A glutamate projects from a helix of the target, and three consecutive residues of the starting binder gather around it. The target is the molybdopterin synthase sulfur carrier subunit from an Actinomycetes bacterium, and the binder is a 118-residue nanobody.

Target sequence: MQQVQVHLFAGARATSSDVIEVSPGTLTSVLEQCIAKYPSLSQAIPQCAYLVNGLTCGDMEQEISAGSRVDVLPRFAGGA

Starting binder: EVQLVESGGGLVQPGGSLRLSCAASDYISRFFLIGWYRQAPGKGREFVAAILKRGTLVYADSVKGRFTISRDNSKNTVYLQMNSLRAEDTAVYYCAAFKPSSPGSSYWGQGTQVTVSS

Predicted structure:
Amino acid sequence: MQQVQVHLFAGARATSSDVIEVSPGTLTSVLEQCIAKYPSLSQAIPQCAYLVNGLTCGDMEQEISAGSRVDVLPRFAGGA
Amino acid sequence: EVQLVESGGGLVQPGGSLRLSCAASDYISRFFLIGWYRQAPGKGREFVAAILKRGTLVYADSVKGRFTISRDNSKNTVYLQMNSLRAEDTAVYYCAAFKPSSPGSSYWGQGTQVTVSS
């Protein structure tokens, strides 16, 4: 009932579903639950940008409440 | 800048064992994910095993039960114990780590060759 919906862009989810439901927790915990369910995401997810309820989130310790939406989006080229 | 250095690769017979090491130049507890990927000739890079920041261990189905990932925080080193090796495990094994900053950062080692031949 009290789940977080994680929405993946097509390239991140090439081998799994579009939406992953996980338990509330820090952004770190939310992303780890996705990787635990679909280990093939382990390379893609950490290199993405994250939106929490439509707002960019760079704070991996931010608590993500039940009923929230997390969007995992590709980053554009650049960065090392 | 994070540097990762793999070691422990080599030639082994089917059914044999090898232990890979990955020494990191930064505290391994700071990575969102640190683990092992491999690339066989003519194939894409695939996930093998990883340790997540909260300590969860994750394995590819193809290695579950045969490979064990572990870490020694005092030595900033991650290990991959590979047992019951098969020909299909032949690959270059890469250590990789990902920091969760925005933008996220990825770090890769040079790779170590593992060859399983009869």
């Amino acid at each position: 009932m009290q789940q977080v919906q994680v929405h993946l862009f097509a390239g991140a989810r090439a081998t799994s579903s579009d939406v992953i439901e996980v338990s509330p927790g820090t952004l770190t915990s939310v992303l780890e639950q996705c990787i635990a369910k679909y280990p093939s995401l382990s390379q893609a997810i950490p290199q993405c940008a994250y939106l929490v309820n439509g707002l960019t989130c760079g704070d991996m310790e931010q608590e993500i409440s039940a009923g929230s939406r997390v969007d995992v989006l590709p980053r554009f080229a650049g960065g090392a | 800048e994070v540097q990762l250095v793999e070691s422990g690769g080599g030639l082994v017979q089917p059914g044999g064992s090898l232990r890979l090491s990955c020494a990191a130049s930064d505290y391994i507890s700071r990575f969102f994910l640190i683990g092992w990927y491999r690339q066989a000739p003519g194939k894409g890079r695939e996930f093998v095993a990883a340790i997540l920041k909260r300590g969860t261990l994750v394995y590819a189905d193809s290695v579950k039960g045969r490979f064990t990932i572990s870490r020694d925080n005092s030595k900033n080193t991650v290990y991959l114990q590979m047992n019951s090796l098969r020909a299909e495990d032949t690959a270059v094994y890469y250590c990789a780590a990902f920091k969760p900053s925005s933008p996220g950062s990825s770090y890769w080692g040079q790779g170590t060759q593992v060859t399983v031949s009869s």

All structures here, and all verdicts on binding, are computed rather than measured. Numbering runs sequentially along each chain and follows no antibody scheme.

That glutamate is target Glu32, met by Leu52, Lys53 and Arg54 in CDR2, the binder's second recognition loop. From CDR1, binder Phe32 lies among target Thr28, Leu31, Glu32, Ile35, Pro46 and Met60. The binder's framework covers target Pro39, Ser42 and Gln43, while its CDR3 rests on Gln43, Pro46, Gln47 and Met60.

## Round 1: All three loops

Introducing L33F+Y59N+P100A+S102E into the binder decreases its predicted affinity for the target. Beforehand, binder Leu33 rests on target Ser42 and binder Pro100 on target Met60, while the other two positions only graze the surface. The variant cannot be placed reliably, so no contacts explain the loss, and no single substitution can be blamed.

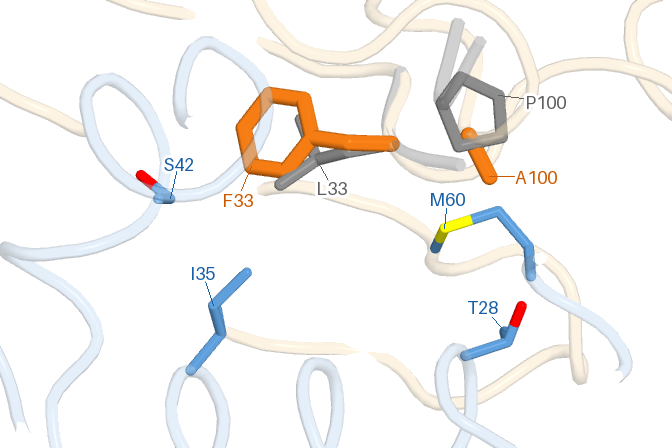
P100A and L33F overlaid on the earlier pose, with old side chains gray, new ones orange, and target Thr28, Ile35, Ser42 and Met60 blue. In every panel, a dashed line is a polar contact in that particular model; the discussion ignores those that don't recur across predictions.

## Round 2: Arginine at 103

Basically, P103R moves predicted binding neither up nor down. Like the proline, the new arginine only brushes target Arg75. Binder Ser101 and Ser102 gain backbone hydrogen bonds to Arg75 without a clear benefit, and the starting design remains the running best.

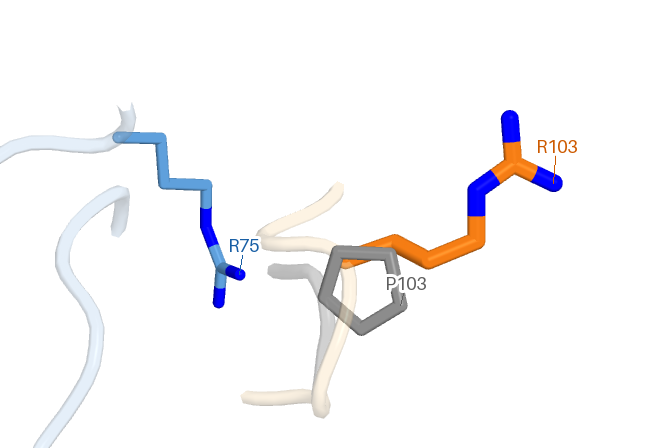
P103R beside target Arg75.

## Round 3: Positions 98 and 104

The F98W+G104Q variant, set against the running best, is a weaker predicted binder. Binder Phe98 ordinarily lies against target Gln43, Pro46 and Gln47, and binder Gly104 skims Pro46 and Arg75. Both substitutions add bulk, so crowding is plausible, but there is no dependable pose to confirm it.

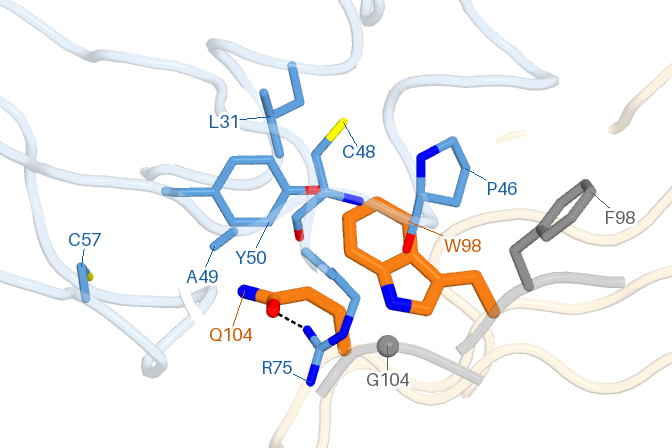
F98W and G104Q, with target residues including Pro46, Tyr50 and Arg75.

## Round 4: Lysine at 54

In this model, R54K appears to leave the binder worse at binding the target. Binder Arg54 touches target Ser29 and holds Glu32 through a salt bridge and a backbone hydrogen bond. Lysine keeps the charge, yet the variant's placement becomes uncertain, which suggests that positive charge alone does not satisfy this position.

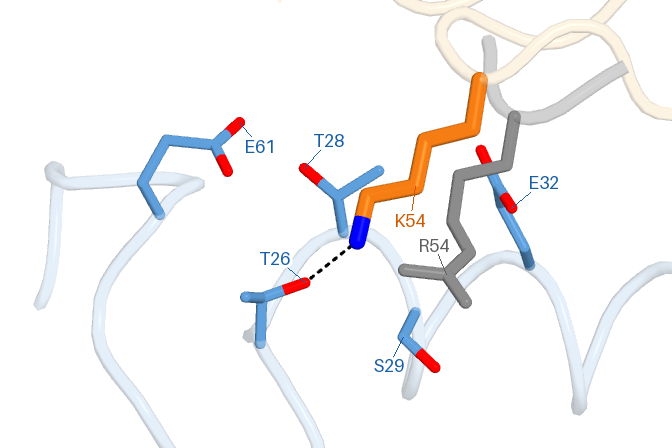
R54K near target Thr28, Ser29 and Glu32.

## Round 5: Along CDR3

Introducing F98I+P100T+P103W+G104D lowers the binder's computed affinity. This replaces both of CDR3's main contact residues, Phe98 beside target Pro46 and Pro100 on target Met60. Exchanging two prolines and a glycine may also reshape the loop, although no trustworthy complex emerges to show how.

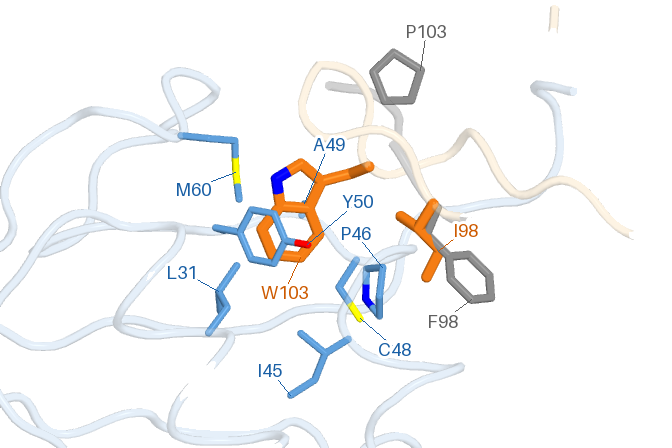
P103W and F98I overlaid on the earlier pose, near target Pro46, Tyr50 and Met60.

## Round 6: Phenylalanine at 103

Basically, P103F leaves predicted binding about where it was. Binder residue 103 trades a glancing contact with target Arg75 for equally faint ones with Gly79 and Ala80. A hydrophobic ring generally helps when it is buried, and this one seems to find little cover. The starting design still stands.

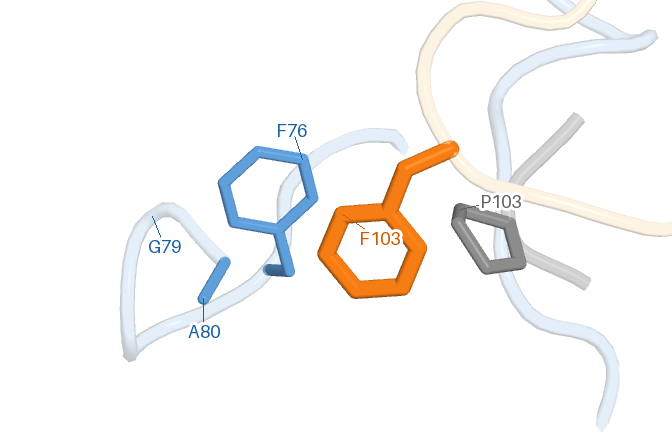
P103F with the old binder overlaid on the new pose, beside target Phe76, Gly79 and Ala80.

## Round 7: Serine at 54

The R54S variant, set against the running best, is a stronger predicted binder. Binder Ser54 gives up the salt bridge to target Glu32, keeps the backbone hydrogen bond and adds another through its hydroxyl. The pose shifts, with binder Pro100 reaching target Pro46 and binder Lys53 leaving target Thr28.

A short hydrogen-bond donor may let the loop settle around the carboxylate better than arginine or lysine does. R54S is carried forward.

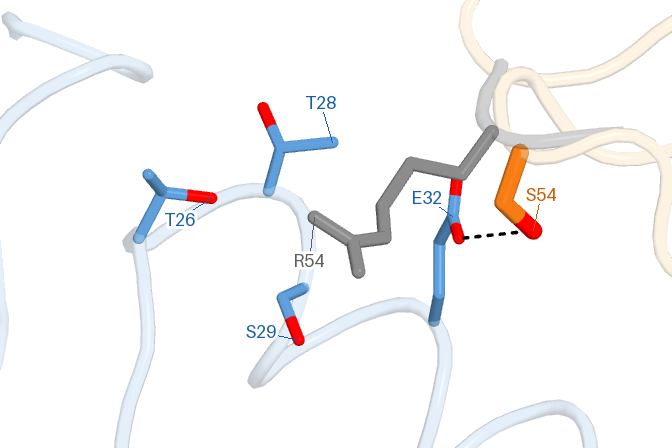
R54S with target Thr26, Thr28, Ser29 and Glu32.

## Round 8: Positions 99 to 102

In this model, K99V+P100A+S101G+S102Y appears to make the binder better at binding the target. Binder Ala100 keeps the proline's contacts with target Pro46 and Met60, and Gly101 lightly touches both, as well as target Tyr50. Binder Val99 remains marginal and Tyr102 has no consistent partner, while Val58 gains target Ile35.

Smaller residues at 100 and 101 may help the loop seat, but the credit belongs to the set. All four substitutions join the running best.

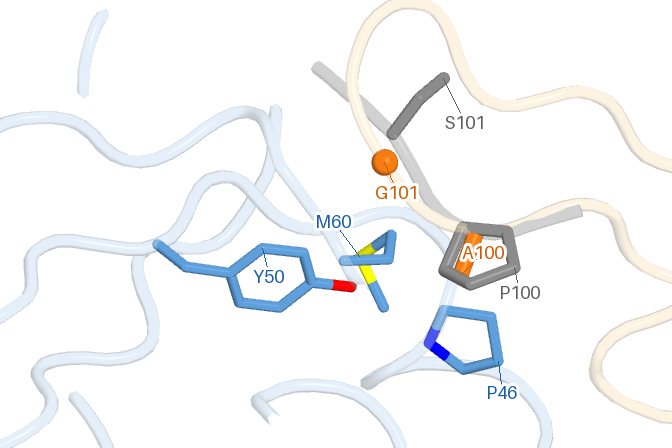
P100A and S101G with target Pro46, Tyr50 and Met60.

## Round 9: Positions 54 and 99 to 101

Introducing S54R+V99A+A100P+G101S sharply decreases predicted affinity. Three of these restore starting residues, removing the binder hydroxyl that bonds to target Glu32 and the small pair beside target Pro46 and Met60. The loss is consistent with the previous two rounds, but without a reliable pose its size goes unexplained.

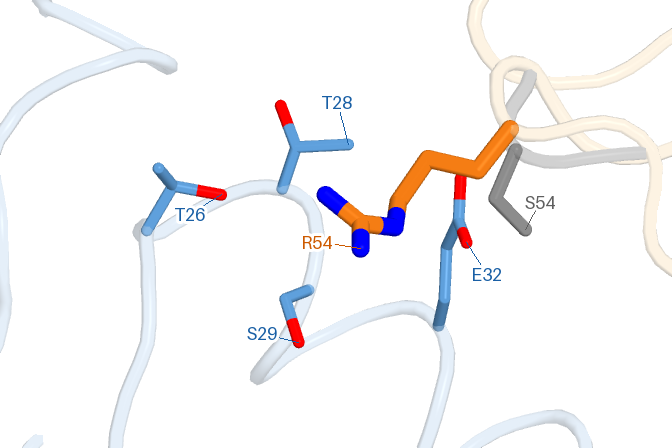
S54R near target Thr28, Ser29 and Glu32.

## Round 10: Neighbours in CDR2

Basically, K53E+S54N pushes predicted binding far downward. Binder Asn54 preserves both kinds of hydrogen bond to target Glu32. Binder Glu53, however, loses the lysine's backbone hydrogen bond and brings a negative charge close to that same carboxylate. Repulsion is the likeliest cause, although K53E is not tested alone.

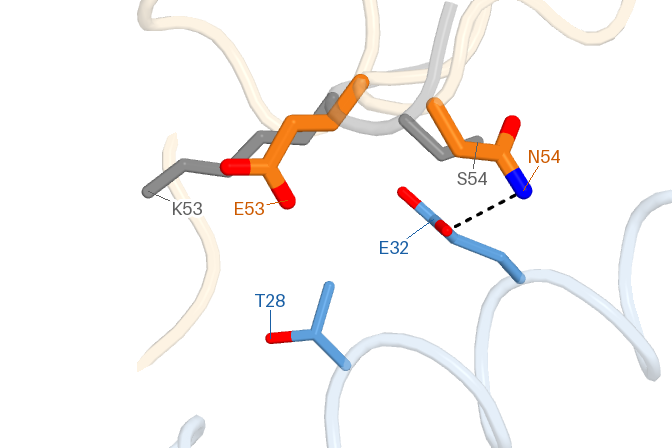
S54N and K53E beside target Thr28 and Glu32.

## Round 11: Position 34 and CDR3

The I34V+V99D+Y102G+P103D variant is predicted to bind about as well as the running best. Binder Gly102 and Asp103 make backbone hydrogen bonds to target Arg75, while positions 34 and 99 still have little or no contact. Binder Phe32 picks up target Met60, but binder Leu52 loses target Ile35. As in round 2, new bonds to Arg75 come with no net gain, and the substitutions are not kept.

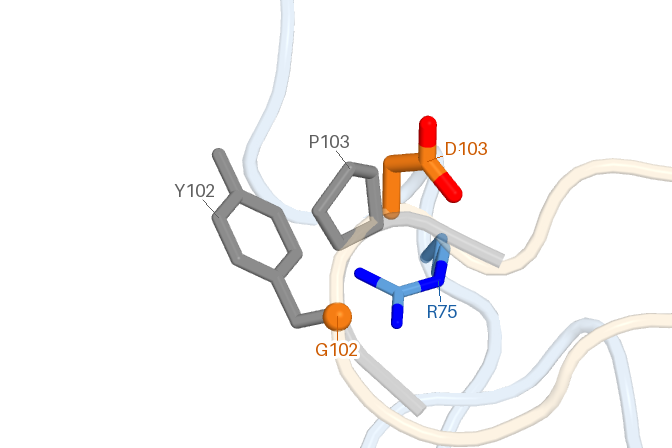
Y102G and P103D beside target Arg75.

## Round 12: Positions 33 and 101

In this model, L33F+G101T appears to leave the binder much worse at binding. Binder Leu33 sits against target Ser42, and binder Gly101 skirts target Pro46, Tyr50 and Met60. Either spot may lack room for a larger residue, but the variant has no dependable pose. L33F has now featured in two losses, neither of which isolates it.

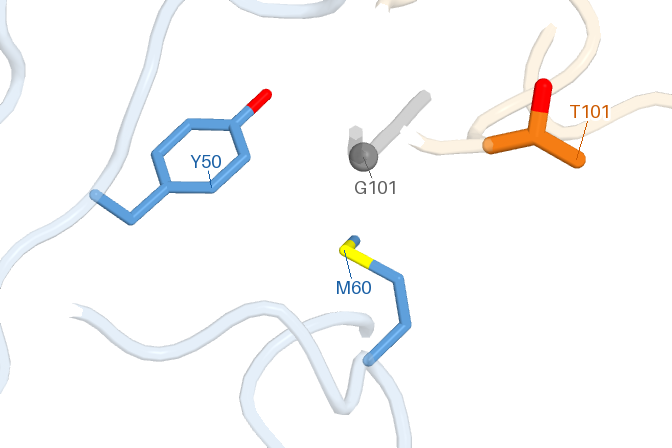
G101T overlaid on the earlier pose, with target Tyr50 and Met60.

## Round 13: Positions 32, 52, 56 and 106

Introducing F32N+L52V+T56E+S106G greatly reduces computed affinity. Asparagine replaces the binder ring that spans target Leu31, Ile35 and Pro46, and valine shortens another side chain touching Ile35. T56E adds an acid near target Glu32, while binder Ser106 has only a faint contact with target Gln47 to lose. Lost hydrophobic packing is a reasonable guess, though the variant's placement is unresolved.

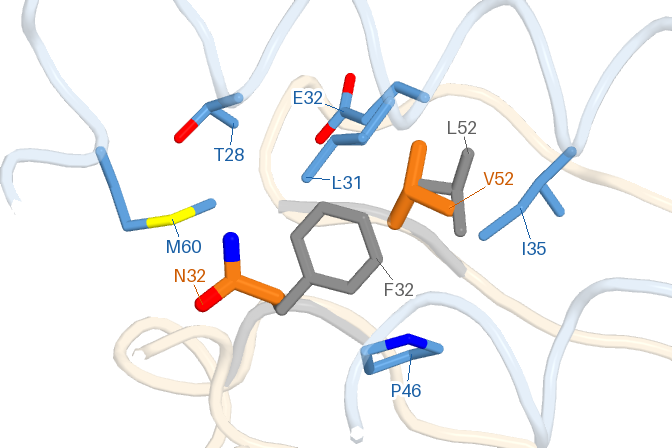
F32N and L52V overlaid on the earlier pose, with target Leu31, Glu32, Ile35 and Pro46.

## Round 14: Tyrosine at 98

Basically, F98Y drives predicted binding steeply downward. The binder's ring keeps target Pro46 but exchanges Gln43 for Gln47, and binder Gly104 gains a backbone hydrogen bond to target Arg75.

Because this substitution stands alone, the loss traces to one added hydroxyl. That group may be hard to fit, or costly to strip of water without a partner; the contacts do not settle which.

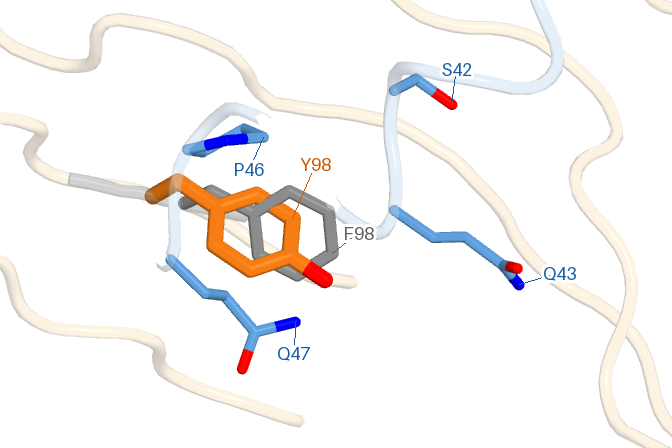
F98Y with target Ser42, Gln43, Pro46 and Gln47.

## Round 15: Positions 33, 56, 58 and 100

The L33Y+T56I+V58Q+A100L variant, set against the running best, is a far weaker predicted binder. It enlarges the binder residues facing target Ser42 and Met60, and puts a polar glutamine where binder Val58 covers the nonpolar target Ile35 and Pro39. Crowding and mismatched polarity could both contribute, but no firm pose separates them.

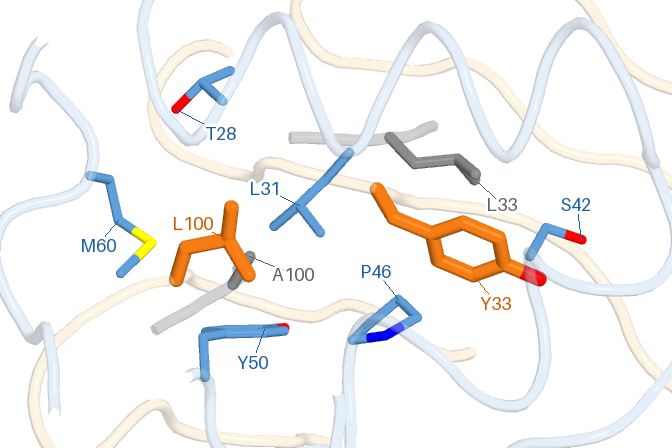
A100L and L33Y, with target residues including Ser42, Pro46 and Met60.

## Round 16: Aromatics at 53 and 100

In this model, K53Y+A100W appears to weaken binding considerably. Binder Tyr53 retains the backbone hydrogen bond to target Glu32 and adds contact with Thr28. Binder Trp100 keeps target Met60 but trades Pro46 for Thr28, and binder Phe32 loses target Leu31. The new rings may be intruding on the patch that Phe32 occupies.

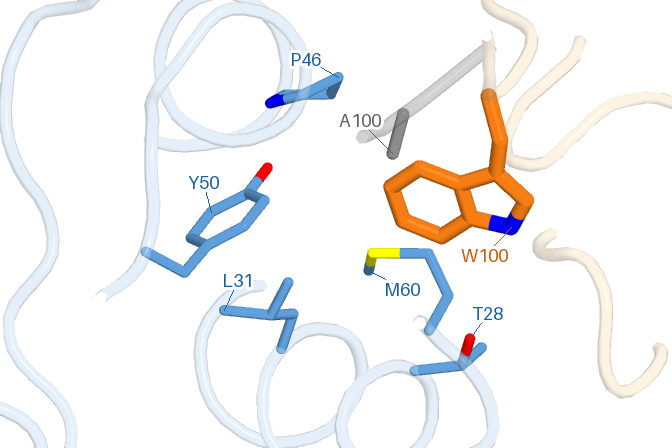
A100W among target Thr28, Leu31, Pro46, Tyr50 and Met60.

## Round 17: Positions 98 and 101

Introducing F98S+G101F causes a large drop in expected affinity. Binder Phe101 looks well placed, touching target Leu31, Pro46, Tyr50 and Met60 and bonding through its backbone to Arg75. Yet binder Ser98 loses target Gln43, and binder Ala100 loses both Pro46 and Met60. The new contacts apparently cannot repay those surrendered.

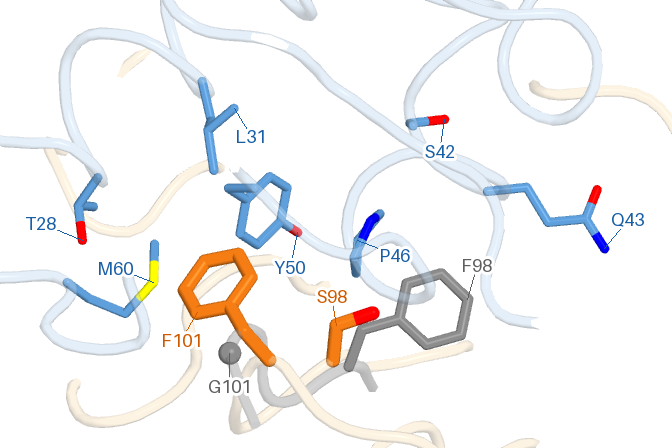
G101F and F98S with target Leu31, Gln43, Pro46, Tyr50 and Met60.

## Round 18: Positions 103 and 104

Basically, P103D+G104P pushes predicted binding upward. Binder Pro104 lies against target Gln47 and Arg75, where glycine had no lasting contact, while Asp103 has no regular partner. Binder Tyr102 now rests on target Cys57 and forms a backbone-to-backbone hydrogen bond with Gly58, and binder Phe32 gains target Met60.

Proline restricts the backbone, so moving it one place along may hold CDR3 in a more suitable shape. Both substitutions are carried forward.

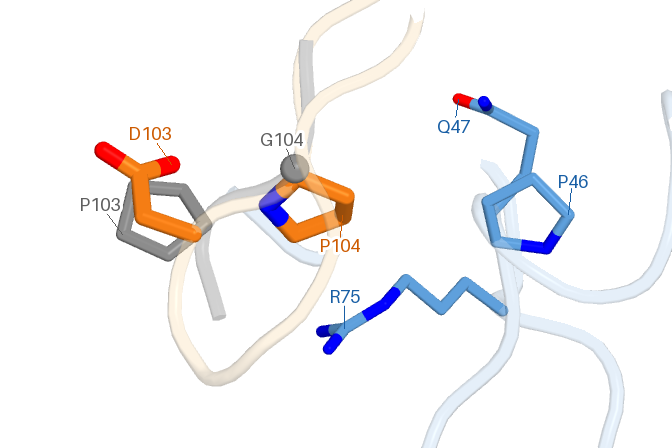
G104P and P103D with target Pro46, Gln47 and Arg75.

## Round 19: Positions 32, 54, 99 and 105

The F32Q+S54H+V99Y+S105H variant is predicted to bind far more weakly than the running best. It removes both the binder's Phe32 ring and the Ser54 hydroxyl that bonds to target Glu32. These seem likelier causes than the substitutions at 99 and 105, positions that merely graze target Pro46 and Gln47, but no reliable complex is available to check.

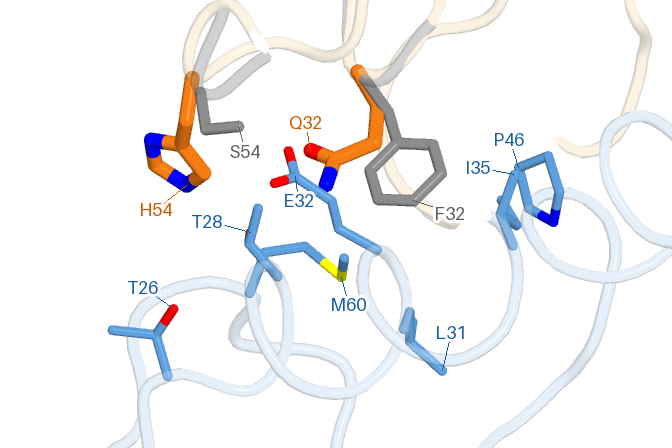
F32Q and S54H overlaid on the earlier pose, with target Leu31, Glu32, Ile35 and Met60.

## What this target wants

The best design overall comes from round 18. It carries R54S+K99V+P100A+S101G+S102Y+P103D+G104P and is predicted to bind far better than the start, with a confidently modelled interface.

Final binder: EVQLVESGGGLVQPGGSLRLSCAASDYISRFFLIGWYRQAPGKGREFVAAILKSGTLVYADSVKGRFTISRDNSKNTVYLQMNSLRAEDTAVYYCAAFVAGYDPSSYWGQGTQVTVSS

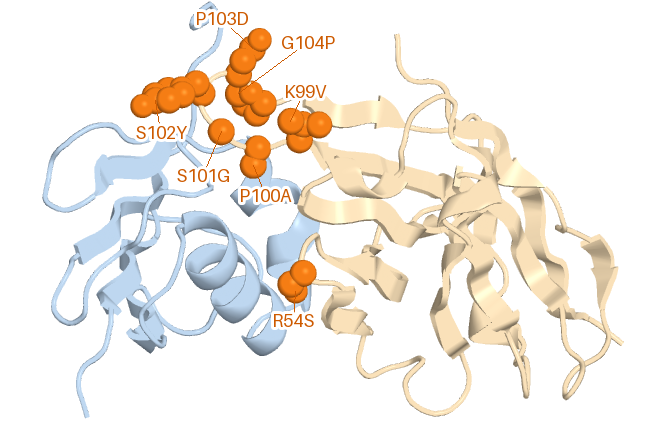
The whole final complex, with the target pale blue, the binder pale orange and side chains that differ from the start as orange spheres.

The predictions favor a hydrophobic centre. Binder Phe32 covers the patch formed by target Leu31, Ile35, Pro46 and Met60, with binder Leu52 and Val58 also on Ile35. Binder position 98 prefers phenylalanine to tyrosine against target Gln43 and Pro46. Binder Leu33 and the framework's Tyr37, Phe47 and Trp108 cover target Pro39, Ser42 and Gln43, although those framework residues are never varied.

Around target Glu32, the predictions favor backbone hydrogen bonds from binder positions 53 and 54, with serine at 54, the only gain isolated to one substitution. In CDR3 they favor, in combination, small residues at 100 and 101, Tyr102 along target Cys57 to Asp59, and Pro104 against target Gln47 and Arg75. Binder position 103 tolerates varied chemistry.

They argue against a hydroxyl on the binder's ring at 98 and, less certainly because the substitutions come in groups, against an acid near target Glu32, polar residues at binder 32 or 58, and extra bulk at binder 33, 100 or 101. Added backbone hydrogen bonds to target Arg75 never accompany a predicted improvement, so avoid trading established packing for them.